The target was an ASPIC/UnbV domain-containing protein from Gammaproteobacteria.

Target sequence: MVRVRTTVQDQVIKIQDSNMDTKFNSLLWHDAQLLSISIDRSNAGNNDIITFVIKWPDGNQNNIVFNDCYLFDARMNFGVVSEESILEAICLDEGVQIPDIKSKWQSLEVTLDDLRCYRIITNSTNSQIDIYALSYALS

Starting nanobody, numbered sequentially along its chain: DVQLVESGGGVVQPGGSLRLSCVASGYDFSSLIMGWYRQAPGKEREKVAHIHGNRRTQYADSAKGRFTISRDESKNTVYLQMNSLRPEDTAAYYCRAIIPAYMVGYWGQGTLVTVSS

In silico complex, binder last:
Amino acid sequence: MVRVRTTVQDQVIKIQDSNMDTKFNSLLWHDAQLLSISIDRSNAGNNDIITFVIKWPDGNQNNIVFNDCYLFDARMNFGVVSEESILEAICLDEGVQIPDIKSKWQSLEVTLDDLRCYRIITNSTNSQIDIYALSYALS
Amino acid sequence: DVQLVESGGGVVQPGGSLRLSCVASGYDFSSLIMGWYRQAPGKEREKVAHIHGNRRTQYADSAKGRFTISRDESKNTVYLQMNSLRPEDTAAYYCRAIIPAYMVGYWGQGTLVTVSS
């Protein structure tokens, strides 16, 4: 079962206190704004990079850089004049497509043990974004 | 086609060290996933380590802490530094190159490592 974070103020204090999956889940996702998405395929297949620019509820801004991406599955609703505000985001180690992605590499014995699904759901535009990547970093 | 030339195998005593080398040619080296595999007598070939173009590494449990895979882009070469060698490390060691864009792999001819007193 995936836990949804609903207590934004309590989560601010705990951001620095987690392993990678828990650190992602403890960010102040609720009411954050997704400002931009960029995809860098200059090293395609070896390191595919997706970068989100996020403005947090406290006004701070970060780039979230997803490294070693294997699948980007986004359904985004455009044409609605509204901020792309985030309802929730969660890091899952048992996403729907993780077994299929791993199986593609099985015959070559390339293991993807760190593969996670990073799911972001927006509130105001009802978009869903799934990023399948081996890691992420804030910058 | 990728061509792979291994070297550095030999006979060492238990507790000793060896460095295996593999030179790759015929493809852009930075685009290859490079690896070392081994096959002991009577056993199936097994992965020892992989190293990706971005230098991300993966190790078999039997290799962790003792073996280090590395790559030198200027020489198109992947290395396996093997320390604290044990008799059970005795095997033919094979270099592998994987082209992720085509999901295809190539093998070297192998180099023998014997750990015995």

Nothing was measured in a lab: every structure and every effect was a computational prediction.

## Round 1: Arg56

The change p.Arg56Glu replaced a CDR2 arginine that formed a salt bridge with the target's Asp68, hydrogen-bonded to its Tyr70 and rested against its Leu134. Taken on its own, it was predicted to disfavor binding strongly. The variant could not be placed reliably on the target, probably because a negative charge now faced Asp68. Arg56 stayed.

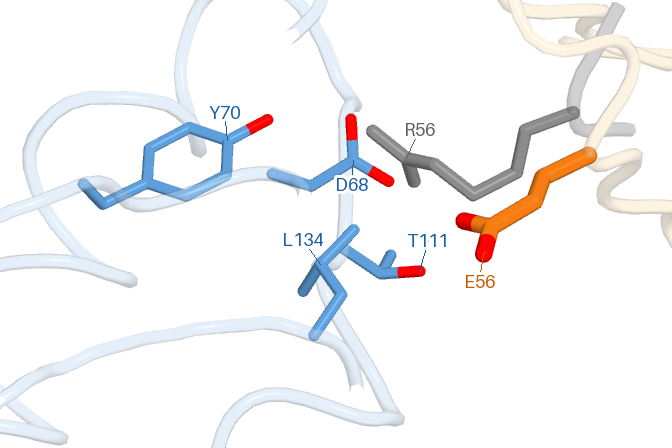
The p.Arg56Glu site, with the old side chain in gray, the new one in orange, and target Asp68, Tyr70, Thr111 and Leu134 in blue. These views use one predicted model apiece and draw its polar contacts as dashes; only those that persist from model to model count as bonds in the text.

## Round 2: His50

In CDR2, p.His50Asn replaced a ring that lay against target Val110. After this change, predicted affinity was lower. Asn50 only grazed target Glu109 and Val110, and a new salt bridge from binder Arg96 to Glu109 apparently did not make up for the lost packing. His50 was kept.

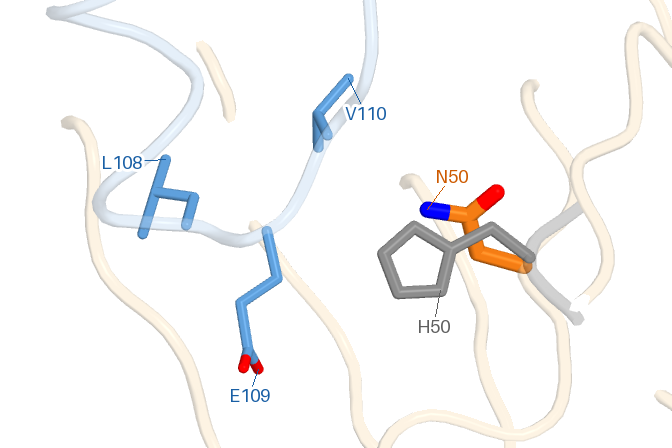
The p.His50Asn site with target Leu108, Glu109 and Val110.

## Round 3: Pro100

In CDR3, p.Pro100Phe replaced a proline that sat against target Trp105. Modelled binding by the variant trailed far behind that of the running best. No dependable complex emerged. Phenylalanine may have been too bulky, or the loop may have needed proline's rigidity. Pro100 remained.

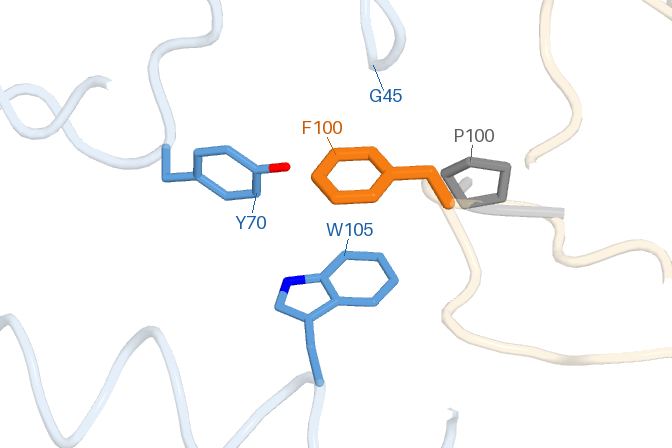
The p.Pro100Phe site with target Gly45, Tyr70 and Trp105.

## Round 4: Arg56

With p.Arg56Thr, a short, neutral residue replaced the arginine that reached target Asp68, Tyr70 and Leu134. Predicted binding afterward was much weaker, and the change was dropped. Again the binding arrangement was uncertain. Since threonine is uncharged, repulsion could not explain both results here; the loss of arginine's positive charge and reach was the likelier common cause.

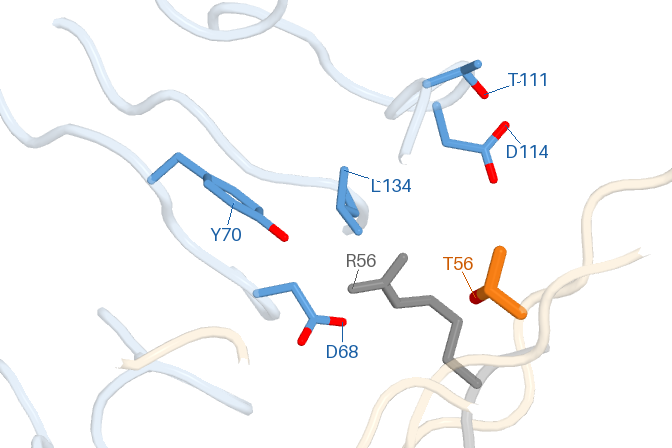
The p.Arg56Thr site with target Asp68, Tyr70, Thr111, Asp114 and Leu134.

## Round 5: Ile98

The change p.Ile98Trp enlarged a CDR3 side chain in contact with target Leu108. By itself, it appeared in the prediction to disfavor binding heavily. The nanobody found no well-defined position, suggesting that this hydrophobic contact had too little room for an indole ring. Ile98 was retained.

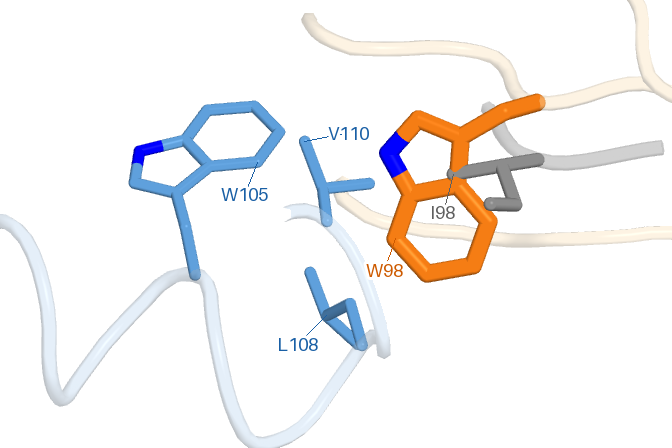
The p.Ile98Trp site with target Trp105, Leu108 and Val110.

## Round 6: His52

In CDR2, p.His52Asp replaced a histidine that only brushed target Asn46 and Val110. After the change, computed affinity was far lower, so His52 stayed. No trustworthy complex was obtained. The histidine's light contacts did not explain so large a loss, though burying a charge near Val110 may have been costly.

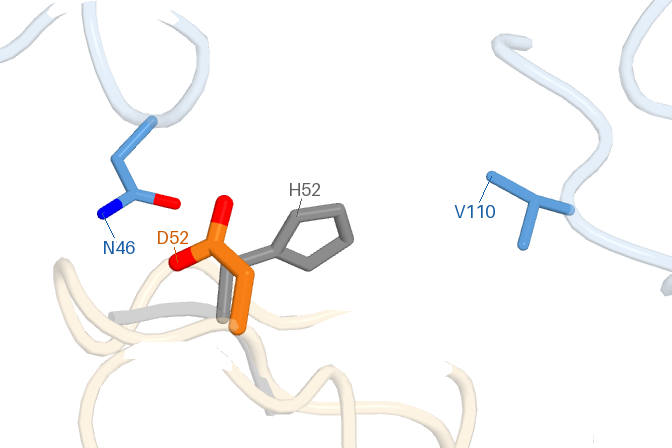
The p.His52Asp site with target Asn46 and Val110.

## Round 7: Gln58

The change p.Gln58Glu replaced a CDR2 glutamine that lay against target Thr111 and hydrogen-bonded to its side chain and backbone. Predicted binding surpassed that of the running best, and Glu58 was carried forward. It kept those contacts and added packing against target Val110, while binder Arg56 gained a hydrogen bond to the Thr111 backbone. Glutamate's similar shape probably preserved the fit, and its charge may have helped position the arginine.

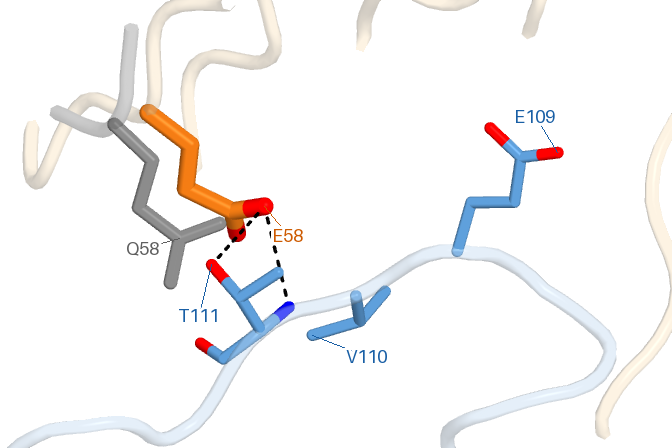
The p.Gln58Glu site with target Glu109, Val110 and Thr111.

## Round 8: Ser30, Ser31 and Met103

Next came p.Ser30Tyr + p.Ser31Lys + p.Met103Trp. In CDR1, the Ser30 backbone hydrogen-bonded to target Asn46, and Ser31 had no lasting contact. In CDR3, Met103 lay against target Lys104, Trp105 and Leu108.

Modelled binding afterward was stronger, and all three changes joined the running best. Tyr30 kept the backbone bond, and Lys31 still lacked a consistent partner. Trp103 covered the same helical patch as methionine and added a hydrogen bond to target Ser107. Its broad ring and NH donor offered a plausible explanation, but no single change could be credited.

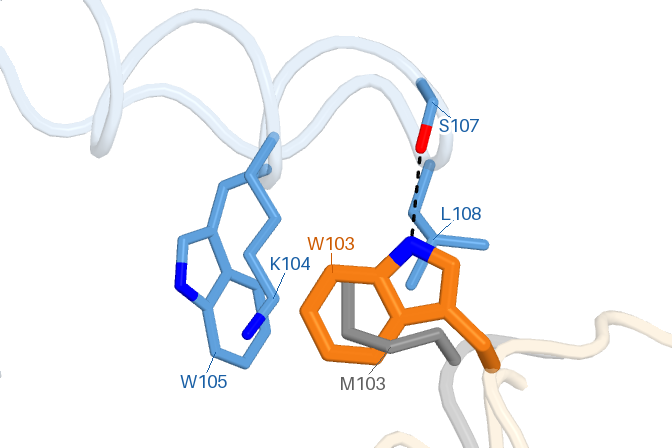
The p.Met103Trp site with target Lys104, Trp105, Ser107 and Leu108.

## Round 9: Trp103

The change p.Trp103Glu replaced the ring touching target Lys104, Trp105, Ser107 and Leu108. Taken alone, it was predicted to disfavor binding. Glu103 made only glancing contact with Leu108, suggesting that this patch suited a large nonpolar surface more than a negative charge, despite its lysine. Trp103 was kept.

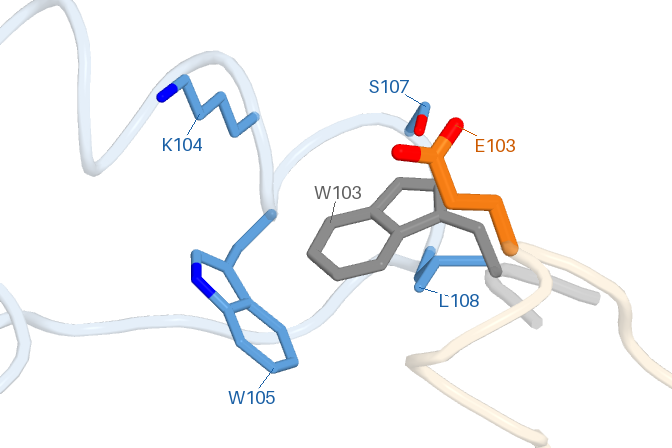
The p.Trp103Glu site with target Lys104, Trp105, Ser107 and Leu108.

## Round 10: Ile33, Asn54 and Val104

This round combined p.Ile33Leu + p.Asn54Leu + p.Val104Leu. Binder Ile33 had skimmed target Trp105 and Val110, and binder Val104 had skimmed target Leu108. Asn54, in CDR2, had rested on target Asn46, hydrogen-bonding to its backbone and to target Asp68.

After these changes, predicted affinity was much lower, and none was kept. Leu33 packed against target Val110, Leu104 had no stable contact, and Leu54 made only a backbone hydrogen bond to target Asn46. Binder Arg56 gained contacts with target Gly45, Asn46 and Asp68, but binder Tyr30 lost its bond to Asn46 and binder His50 its packing against Val110. Removing the Asn54 amide may have upset this polar network, although that change was not isolated.

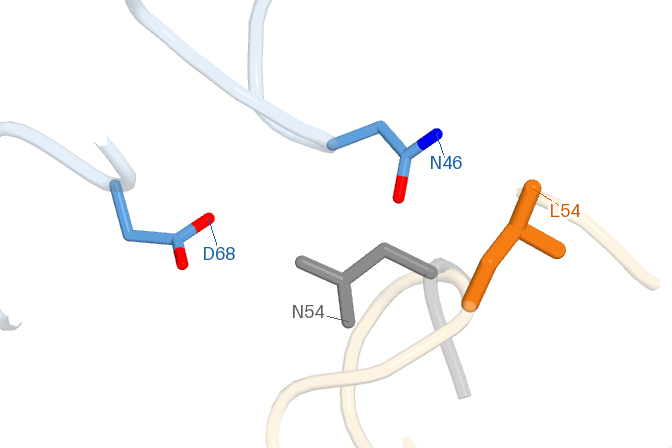
The p.Asn54Leu site with target Asn46 and Asp68.

## Round 11: Ile33, Gly53 and Asn54

The set p.Ile33Tyr + p.Gly53Asp + p.Asn54Phe again replaced Ile33, near target Trp105 and Val110, and Asn54, bonded to target Asn46 and Asp68. Binder Gly53 had lightly touched Asn46. Computed binding fell far short of that of the running best, and the set was discarded. No convincing placement was found. Added bulk, added charge or lost hydrogen bonds could each have contributed.

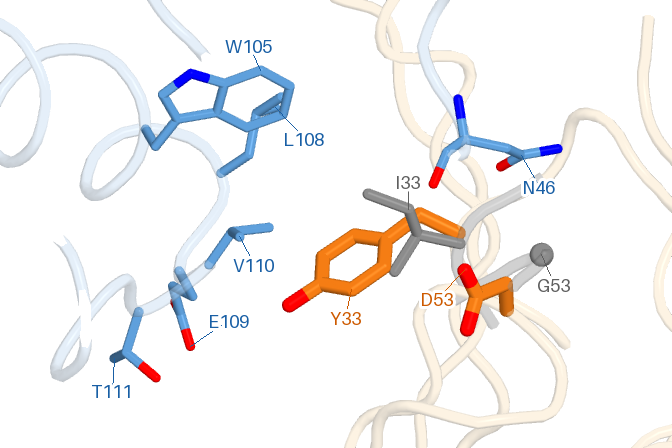
The p.Ile33Tyr + p.Gly53Asp sites, with the variant overlaid on the earlier design's pose, beside target Asn46, Trp105 and Leu108 through Thr111.

## Round 12: Tyr30, Ile99 and Trp103

Before p.Tyr30Ser + p.Ile99Glu + p.Trp103Phe, the Tyr30 backbone bonded to target Asn46, Ile99 had no regular contact, and Trp103 engaged the target helix. Binding afterward was predicted to be weaker, so the running best stood. The Ser30 backbone bonded to target Asn43 and Asn46, while Glu99 found no steady partner. Phe103 kept the helix packing but could not hydrogen-bond to target Ser107, one possible cause among the combined changes.

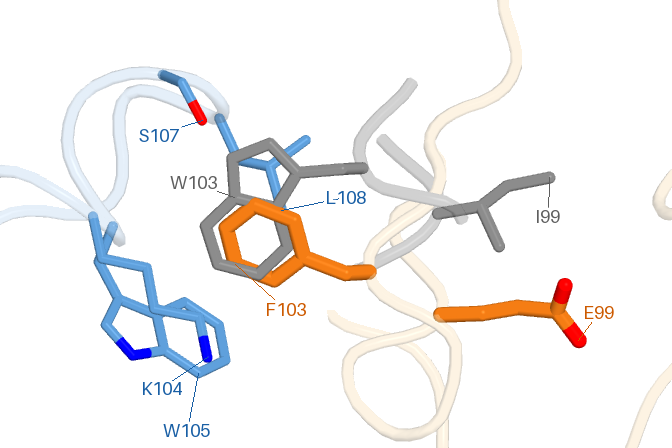
The p.Ile99Glu + p.Trp103Phe sites with target Lys104, Trp105, Ser107 and Leu108.

## Round 13: Tyr30, Leu32 and Trp103

The combination p.Tyr30Arg + p.Leu32His + p.Trp103Phe altered the same partners of target Asn46 and the helix, plus Leu32, which had no persistent target contact. Together, the changes were predicted to disfavor binding strongly and were dropped. Neither Arg30 nor His32 held a contact, and Phe103 touched target Lys104 and Leu108 but no longer Trp105 or Ser107. Reduced helix coverage or a reshaped CDR1 might have been responsible.

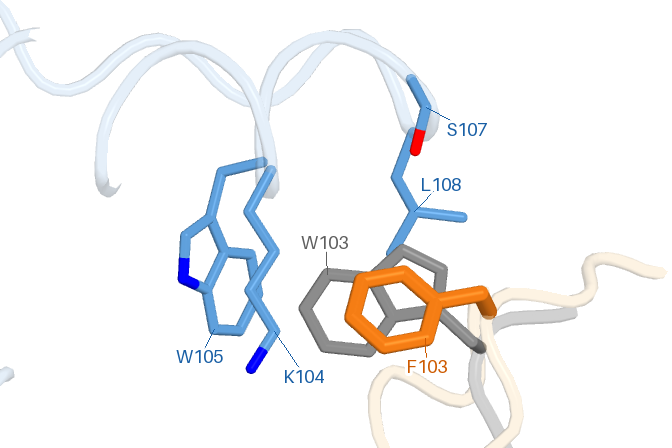
The p.Trp103Phe site with target Lys104, Trp105, Ser107 and Leu108.

## Round 14: Tyr30

Here p.Tyr30Arg alone replaced the tyrosine whose backbone bonded to target Asn46. After it, modelled affinity was about the same, and Tyr30 stayed. Arg30 merely brushed Asn46, so the position seemed tolerant. The previous round's loss therefore probably arose from the other changes or from their combination with this one.

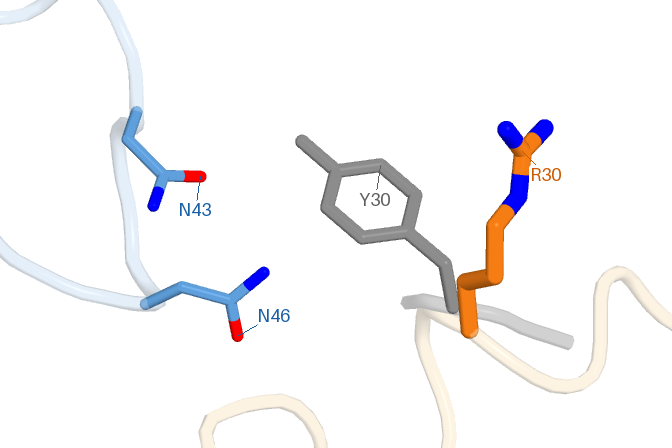
The p.Tyr30Arg site with target Asn43 and Asn46.

## Round 15: Ala101

In CDR3, p.Ala101Leu replaced an alanine with no sustained target contact. Predicted binding by this variant exceeded that of the running best, and the change was kept. Leu101 only just reached target Ala44, too little contact to explain the gain; an effect on loop shape was possible.

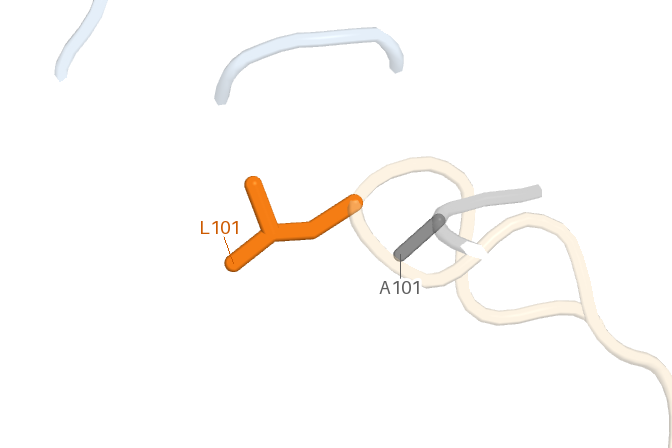
The p.Ala101Leu site, with no target residue near enough to draw.

## The resulting design

The best design carried p.Ser30Tyr + p.Ser31Lys + p.Gln58Glu + p.Ala101Leu + p.Met103Trp. It had a confidently modelled interface and was predicted to bind far better than the starting nanobody.

Final sequence: DVQLVESGGGVVQPGGSLRLSCVASGYDFYKLIMGWYRQAPGKEREKVAHIHGNRRTEYADSAKGRFTISRDESKNTVYLQMNSLRPEDTAAYYCRAIIPLYWVGYWGQGTLVTVSS

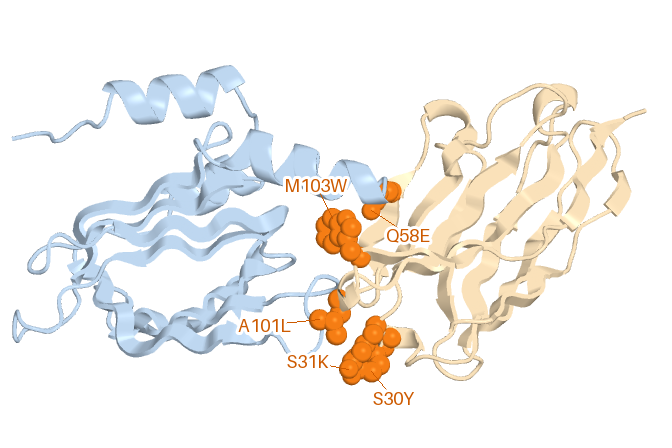
The whole final complex, with the target in pale blue, the binder in pale orange and side chains that differ from the start as orange spheres.

In CDR2, the predictions favored a polar network: a long, positive Arg56 for target Asp68 and Tyr70, and Glu58 for target Val110 and Thr111. They also favored keeping the histidines at 50 and 52. Binder Asn54, which bonded to target Asn47 and Asp68 in the final complex, seemed worth keeping, though it was only changed in combinations.

Against the target helix, they favored closely fitted hydrophobic CDR3 residues: Ile98 on target Leu108, Pro100 on target Trp105, and Trp103 spanning both while bonding to target Ser107. Leucine was preferred to alanine at binder position 101, for unclear reasons. In CDR1, Tyr30 and Lys31 ended up against target Asn43 with backbone bonds to target Asn46, and position 30 also tolerated arginine.

The changes to avoid, by these predictions, were shortening Arg56 and removing its positive charge, putting large aromatic rings at binder positions 98 or 100, and placing acidic side chains at 52 or 103.